# Side-chain replacements in an antibody Fv against Transmembrane and TPR repeat-containing protein 2

The binder covered a largely helical surface of arthropod Transmembrane and TPR repeat-containing protein 2, where glutamates and lysines flanked a tryptophan. All structures and binding effects described here were computed, and none was measured.

Target sequence: MHKQPPPLCFHQSLTLPSFSITAYGNLANILSSQGKKEEAEWAYKKALSYRSNMADVHYNLGILFQEQKRYHEALQEYKLAIQFRPRMASE

Starting Fv: VH: EVQLVESGGGLIQPGGSLRLSCAASGLIISDYSMSWVRQAPGKGLEWVSVLSSDGDTYYAGSVKGRFTISRDNSKNTLYLQMNSLRAEDTAVYYCARMGFSSYGHVWGQGTTVTVSS VL: DIQMTQSPSSLSASVGDRVTITCRASQSIFHFLNWYQQKPGKAPKLLIYAANKLQSGVPSRFSGSGSGTDFTLTISSLQPEDFATYYCQQYDYPPYTTFGPGTKVDIK

Structure prediction before any mutation:
Amino acid sequence: MHKQPPPLCFHQSLTLPSFSITAYGNLANILSSQGKKEEAEWAYKKALSYRSNMADVHYNLGILFQEQKRYHEALQEYKLAIQFRPRMASE
Amino acid sequence: EVQLVESGGGLIQPGGSLRLSCAASGLIISDYSMSWVRQAPGKGLEWVSVLSSDGDTYYAGSVKGRFTISRDNSKNTLYLQMNSLRAEDTAVYYCARMGFSSYGHVWGQGTTVTVSS
Amino acid sequence: DIQMTQSPSSLSASVGDRVTITCRASQSIFHFLNWYQQKPGKAPKLLIYAANKLQSGVPSRFSGSGSGTDFTLTISSLQPEDFATYYCQQYDYPPYTTFGPGTKVDIK
Repeated sequence: MHKQPPPLCFHQSLTLPSFSITAYGNLANILSSQGKKEEAEWAYKKALSYRSNMADVHYNLGILFQEQKRYHEALQEYKLAIQFRPRMASE
Repeated sequence: EVQLVESGGGLIQPGGSLRLSCAASGLIISDYSMSWVRQAPGKGLEWVSVLSSDGDTYYAGSVKGRFTISRDNSKNTLYLQMNSLRAEDTAVYYCARMGFSSYGHVWGQGTTVTVSS
Repeated sequence: DIQMTQSPSSLSASVGDRVTITCRASQSIFHFLNWYQQKPGKAPKLLIYAANKLQSGVPSRFSGSGSGTDFTLTISSLQPEDFATYYCQQYDYPPYTTFGPGTKVDIK
């Protein structure tokens, strides 16, 4: 059984960044839980290529680096996680 | 210091077999994705195979079914078993960690395989 | 498969020249591109990762730019030790990777 793909422009409109962010973020978490650290790193960075200011993704990437004793890289990601953490405007 | 040292290259007739070895020091190969990359004389770099840290194997279409990547964790050594060799397999074969991370890229110096009748 | 092309295939330049090499992917690879330098008889050496990030120990005359499908390696002032072949490599489809065909830089 085979079907024609949807029209490209309509498909792109429905599947663009928010779906990809969720998909790659979820993939990265699964890969990390499986111990596939390099693949998880790629998937986190792929999600960040769609939106660079996701605090949770930077935090998880920091944990991943820390588990590998890559402390300088972990620190940089934790700083970004803090920088991008959601805040009320009144702080 | 991290080092990768390839061995097992040589001259072989078409249809023959060779096993390449890559001995690693300063790096535990089972922790990383490890690759074989080859370069035919006067040509560019061609990815051949990768063994992921969890044991999954992947191959370029040109070698699939003929080459097998494996490792021996007790010897910290990566292998490439090459069967049904062809003239177009003639190349320098590099062992590399060049995975999906910007961290820790390392290449061996290569071992030469020549397939000629 | 993601196809990679490079331009030019070869060039000759003088010490001190600004050299620009381009790499093109058949589909967007975002910033997942490396640049390597290879001298005759030696293994490739990583110069640039993530399209524009300089690898530790690499001279600052090397820089990378671009994203998506079009990428550039620039050597701001060519030195005698820079004649080599340069390869781009995409890693946007793990575990698979593809190298460009290479650009040979000769000294005039």

Numbering ran sequentially along each chain. Initially, heavy-chain D54 and D56 formed salt bridges with target K36, heavy-chain R97 with target E38, and light-chain D92 with target K46. Heavy-chain F100 and light-chain F32 and P94 lay against target W42. Each variant was compared with its parent, the best design at that point.

## Heavy-chain D to N at position 56; light-chain F to W at position 30 and D to P at position 92

Following these replacements, the binder was predicted to bind far less tightly. No reliable complex was modelled. The variant lacked acids that had paired with target K36 and K46 and enlarged the ring beside target Y50, but these effects were inseparable.

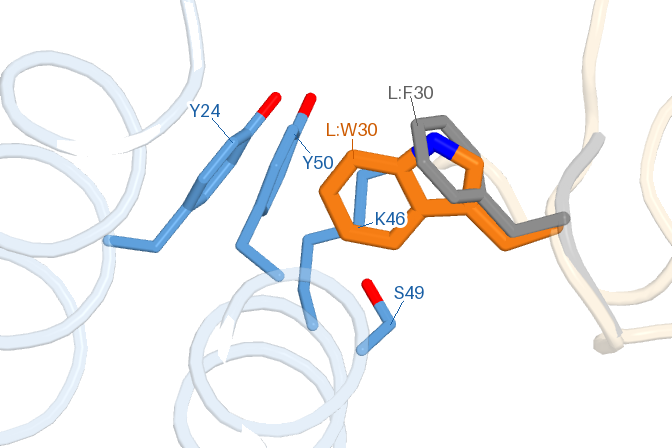
Light-chain F to W at position 30, overlaid on the parent's pose near target Y24, K46, S49 and Y50, with the old side chain gray, the new orange and the target blue. Only one of the repeated predictions is pictured each time, with dashes for its possible hydrogen bonds; a bond that most other predictions lack is treated as absent in the text.

## Heavy-chain I to T at position 28 and S to E at position 102; light-chain P to M at position 95

Judged against the parent, this variant's predicted hold was firmer. In CDR-H3, S102 had only grazed the target, whereas the longer, acidic E102 formed a salt bridge with target K45 in a shifted pose. Heavy-chain T28 made no lasting contact, and light-chain M95 brushed target W42. The bridge plausibly helped, though it was not isolated. All three replacements were carried forward.

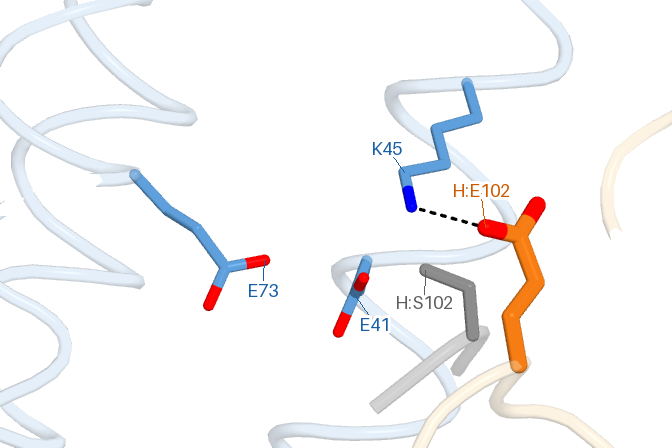
Heavy-chain S to E at position 102, with target E41, K45 and E73.

## Heavy-chain D to S at position 54

This binder was expected to bind more avidly than the parent. In CDR-H2, D54 had paired with target K36 but also lay near the like-charged E39. Serine still touched K36 and hydrogen-bonded to E39, suggesting that trading repulsion for a hydrogen bond outweighed the lost salt bridge. This variant became the parent.

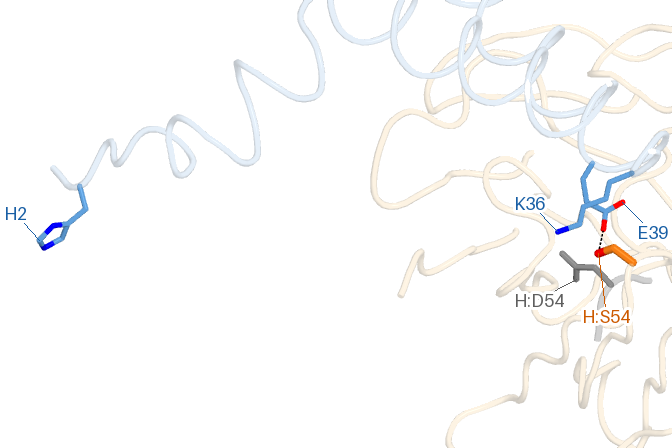
Heavy-chain D to S at position 54, with target H2, K36 and E39.

## Heavy-chain S to A at position 33

Predicted affinity was essentially unaltered. This CDR-H1 residue lost its side-chain hydrogen bond to target E38 but kept the backbone one. As the pose shifted, heavy-chain S53 bonded to E38 while S52 and S54 released target E39, an apparently even exchange. The parent was retained.

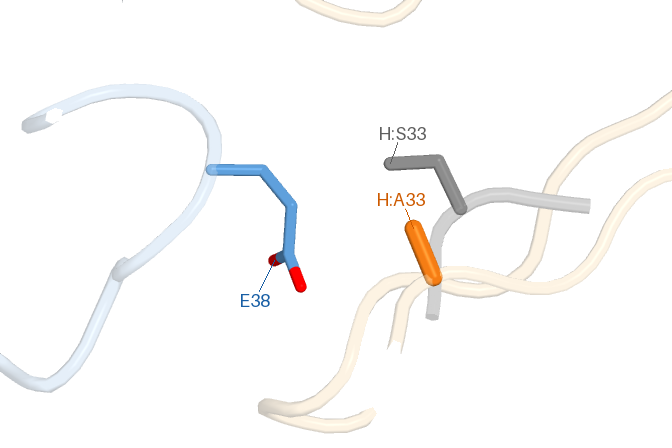
Heavy-chain S to A at position 33, with target E38.

## Heavy-chain S to T at position 52

Relative to the parent, computed affinity was neither appreciably raised nor lowered. The branched threonine lost serine's hydrogen bond to target E39, which therefore seemed dispensable, although new contact between heavy-chain Y103 and target R70 may have compensated. The replacement was not kept.

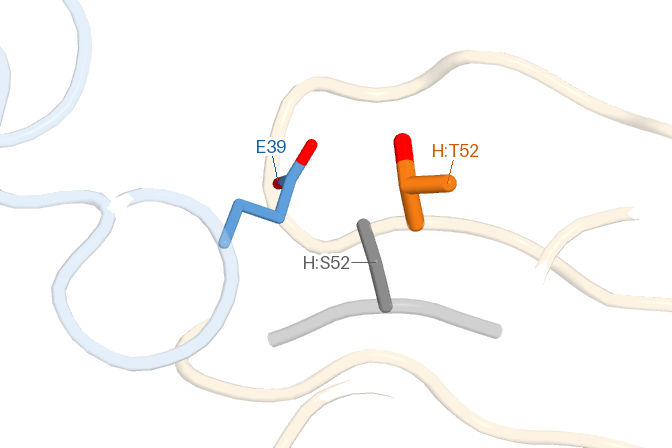
Heavy-chain S to T at position 52, with target E39.

## Heavy-chain S to L at position 52 and Y to R at position 103; light-chain F to D at position 30 and H to F at position 31

With these replacements, modelled binding was much weaker. Light-chain D30 gained a salt bridge to target K46 but gave up the aromatic contact with Y50, while light-chain F31 rested against target S49. Heavy-chain L52 could not hydrogen-bond to target E39, and R103 merely skimmed target H72. The new bridge apparently could not offset the losses in the shifted pose.

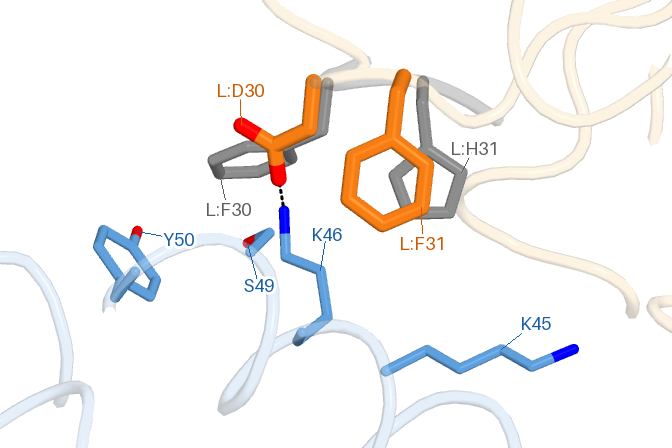
Light-chain F to D at position 30 and H to F at position 31, with target K45, K46, S49 and Y50.

## Heavy-chain S to N at position 52; light-chain F to M at position 32 and P to V at position 94

The variant's predicted hold was far looser than the parent's. No dependable pose emerged. Light-chain F32 had covered target K45, K46 and S49, and P94 had met target W42. Losing these rigid rings may have spoiled the fit, although the heavy-chain replacement beside target E39 could also have contributed.

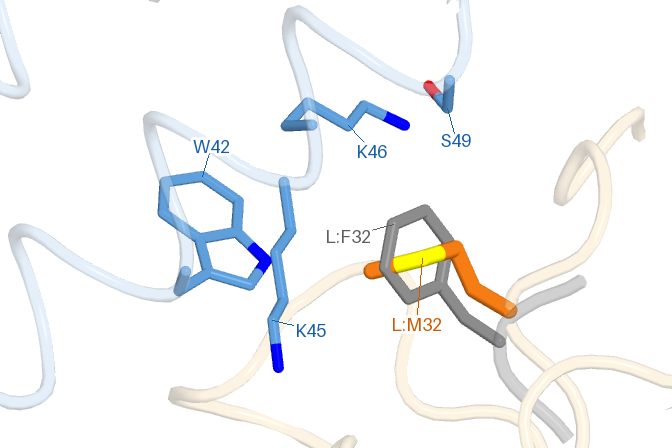
Light-chain F to M at position 32, with target W42, K45, K46 and S49.

## Heavy-chain S to D at position 54 and H to D at position 105; light-chain F to D at position 30 and H to F at position 31

This binder was expected to bind far less avidly. It could not be placed with confidence. Restoring heavy-chain D54 presumably revived the repulsion from target E39, and light-chain D30 again removed the ring beside target Y50, but neither was tested alone here.

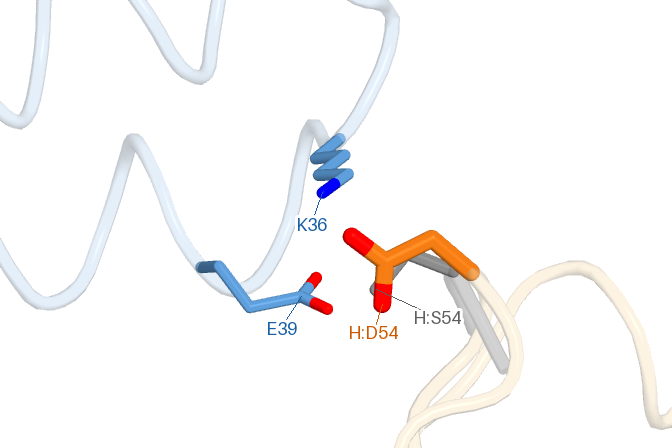
Heavy-chain S to D at position 54, overlaid on the parent's pose near target K36 and E39.

## Heavy-chain Y to R at position 32, S to R at position 53 and S to K at position 101; light-chain D to W at position 92

Predicted affinity was severely compromised. The binding mode was unresolved. Long basic side chains replaced heavy-chain residues near target E38 and E39, yet this nominal charge complementarity did not suffice in a variant that also lost the light-chain acid facing target K46.

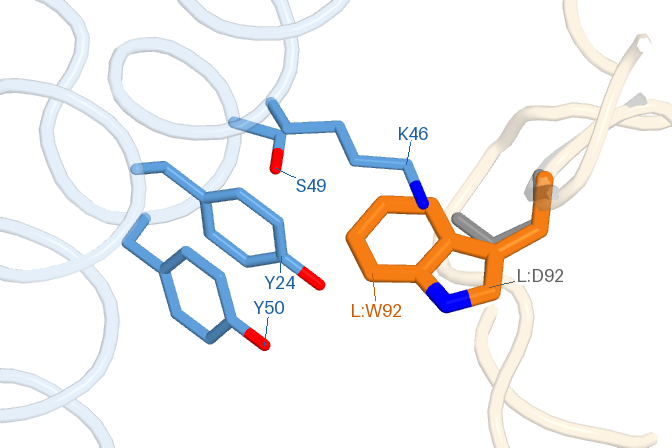
Light-chain D to W at position 92, with target Y24, K46, S49 and Y50.

## Heavy-chain S to D at position 33 and D to E at position 56; light-chain D to R at position 92 and P to I at position 94

Relative to the parent, computed affinity was greatly lowered. No trustworthy complex was obtained. In the parent's geometry, heavy-chain D33 would have faced target E38 and light-chain R92 target K46, so like-charge repulsion was a possible cause.

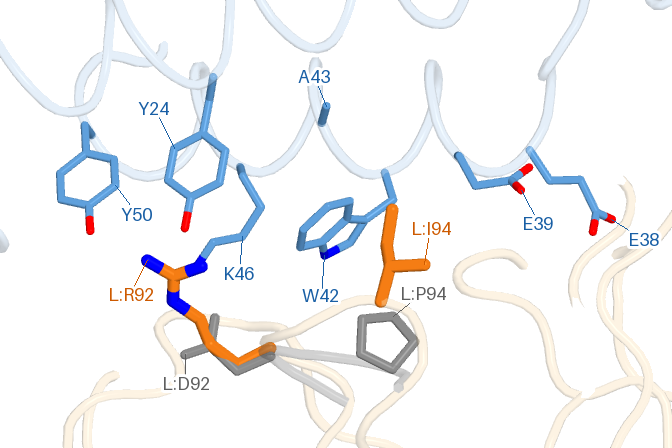
Light-chain D to R at position 92 and P to I at position 94, overlaid on the parent's pose near target Y24, E38, E39, W42, A43, K46 and Y50.

## Heavy-chain G to T at position 99

Following this replacement, the binder was predicted to bind far less tightly. Glycine had made no stable contact, and threonine only grazed target E38. However, the pose moved and neighbouring heavy-chain F100 left target E38 and E39. In this parent, CDR-H3 may have needed glycine's small size or flexibility.

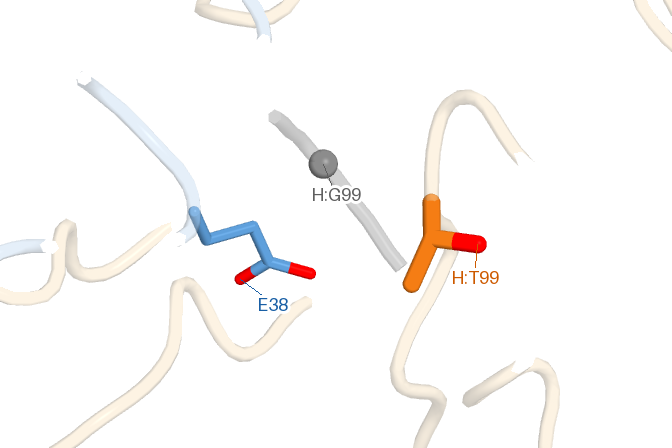
Heavy-chain G to T at position 99 beside target E38, with the parent overlaid on the new pose.

## Heavy-chain Y to L at position 32 and S to D at position 33; light-chain D to T at position 92

Against the parent, the modelled hold was much looser. The pose was uncertain. Heavy-chain Y32 had rested on target E38, and the variant removed that ring, put an acid alongside and neutralised the light-chain partner of target K46. Any of these could have mattered.

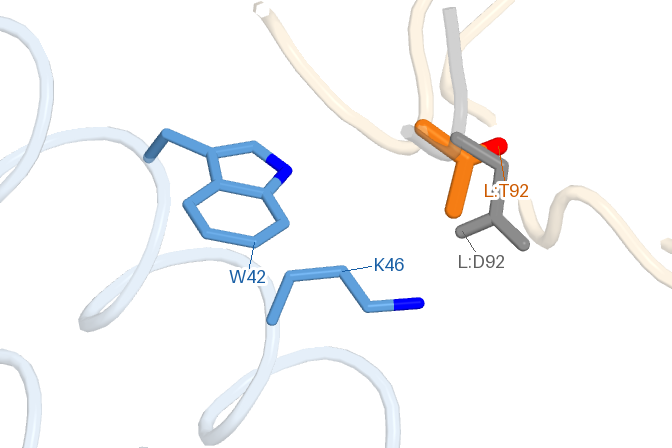
Light-chain D to T at position 92, overlaid on the parent's pose near target W42 and K46.

## Heavy-chain E to K at position 102

This binder was expected to bind less avidly than the parent. Glutamate had paired with target K45, whereas lysine found no lasting partner, and the shifted pose lost hydrogen bonds to target E38 and E39. The reversal supported a preference for an acid opposite K45.

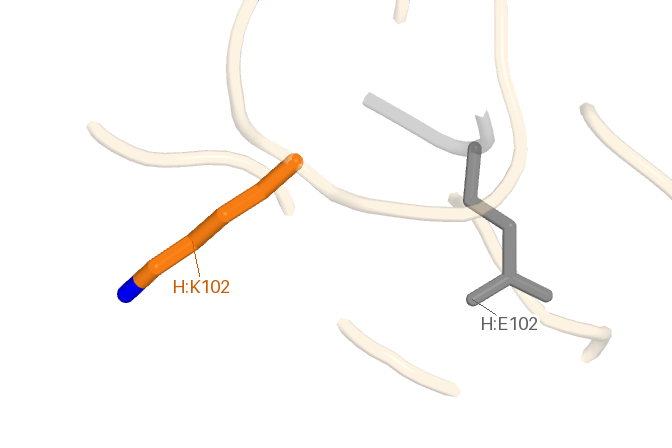
Heavy-chain E to K at position 102, with the parent overlaid on the new pose and no target residue near enough to draw.

## Heavy-chain S to H at position 33 and S to N at position 54; light-chain Y to E at position 93

Predicted affinity was compromised. The larger heavy-chain residues lost the serines' hydrogen bonds to target E38 and E39 as the pose moved. In CDR-L3, Y93 had lain against target W42 and K46, but glutamate engaged neither. Both kinds of loss may have contributed.

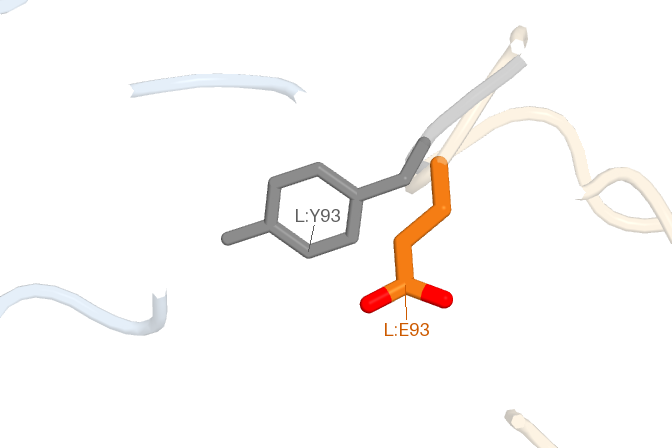
Light-chain Y to E at position 93, with the parent overlaid on the new pose and no target residue near enough to draw.

## Light-chain D to M at position 92

Computed affinity fell sharply relative to the parent. Methionine preserved the backbone hydrogen bond to target W42 and touched K46, but could not form the salt bridge. This single replacement implicated the charge, consistent with the poor predictions for every other variant lacking D92.

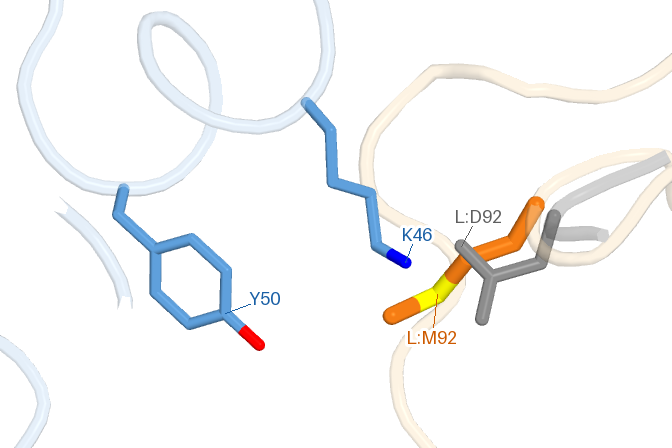
Light-chain D to M at position 92, with target K46 and Y50.

## Heavy-chain S to A at position 33, M to D at position 98 and G to T at position 99; light-chain Y to R at position 96

Following these replacements, the binder was predicted to bind more tightly. As with A33 alone, the pose shifted and heavy-chain S53 bonded to target E38 while S52 and S54 released E39. The heavy-chain D31 backbone also bonded to target K37. Heavy-chain T99 and light-chain R96 made no persistent target contact, and heavy-chain D98 sat near the like-charged E38. The contacts did not explain the gain, or why T99 was now tolerated. All four replacements were kept.

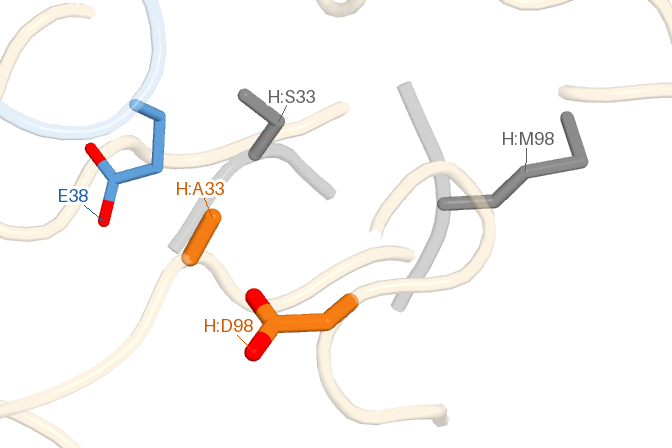
Heavy-chain S to A at position 33 and M to D at position 98, with target E38.

## The resulting design and the target's preferences

That last variant was the best overall, with a confidently modelled interface and predicted binding far above that of the start.

Final Fv: VH: EVQLVESGGGLIQPGGSLRLSCAASGLTISDYAMSWVRQAPGKGLEWVSVLSSSGDTYYAGSVKGRFTISRDNSKNTLYLQMNSLRAEDTAVYYCARDTFSEYGHVWGQGTTVTVSS VL: DIQMTQSPSSLSASVGDRVTITCRASQSIFHFLNWYQQKPGKAPKLLIYAANKLQSGVPSRFSGSGSGTDFTLTISSLQPEDFATYYCQQYDYPMRTTFGPGTKVDIK

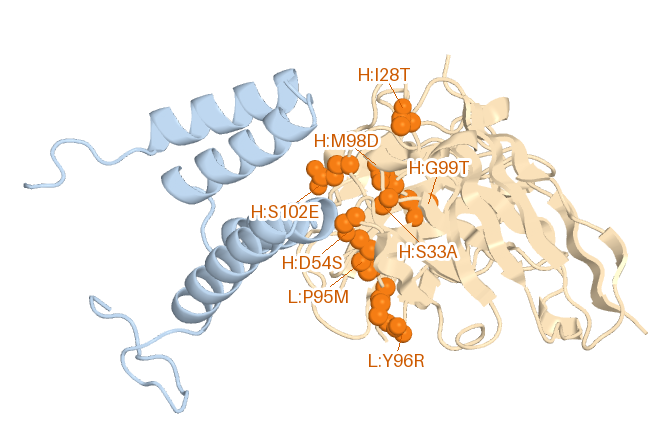
The final complex, with the target pale blue, the binder pale orange and side chains differing from the start as orange spheres.

The predictions favored acids opposite the target's helical lysines: light-chain D92 for K46 and heavy-chain E102 for K45. The best design also retained light-chain rings at positions 30, 32, 93 and 94 over the stretch from target W42 to Y50, although none was tested alone. Near target E38 and E39, small neutral residues fared best, with serine or alanine at heavy-chain position 33 and serine at 54, while S53 supplied hydrogen bonds.

The predictions disfavored neutralising light-chain D92, reversing the charge of heavy-chain E102, or placing an acid at heavy-chain position 54, where it reached target K36 only by approaching E39. Threonine at heavy-chain position 99 was unfavorable alone and was tolerated only with its accompanying replacements.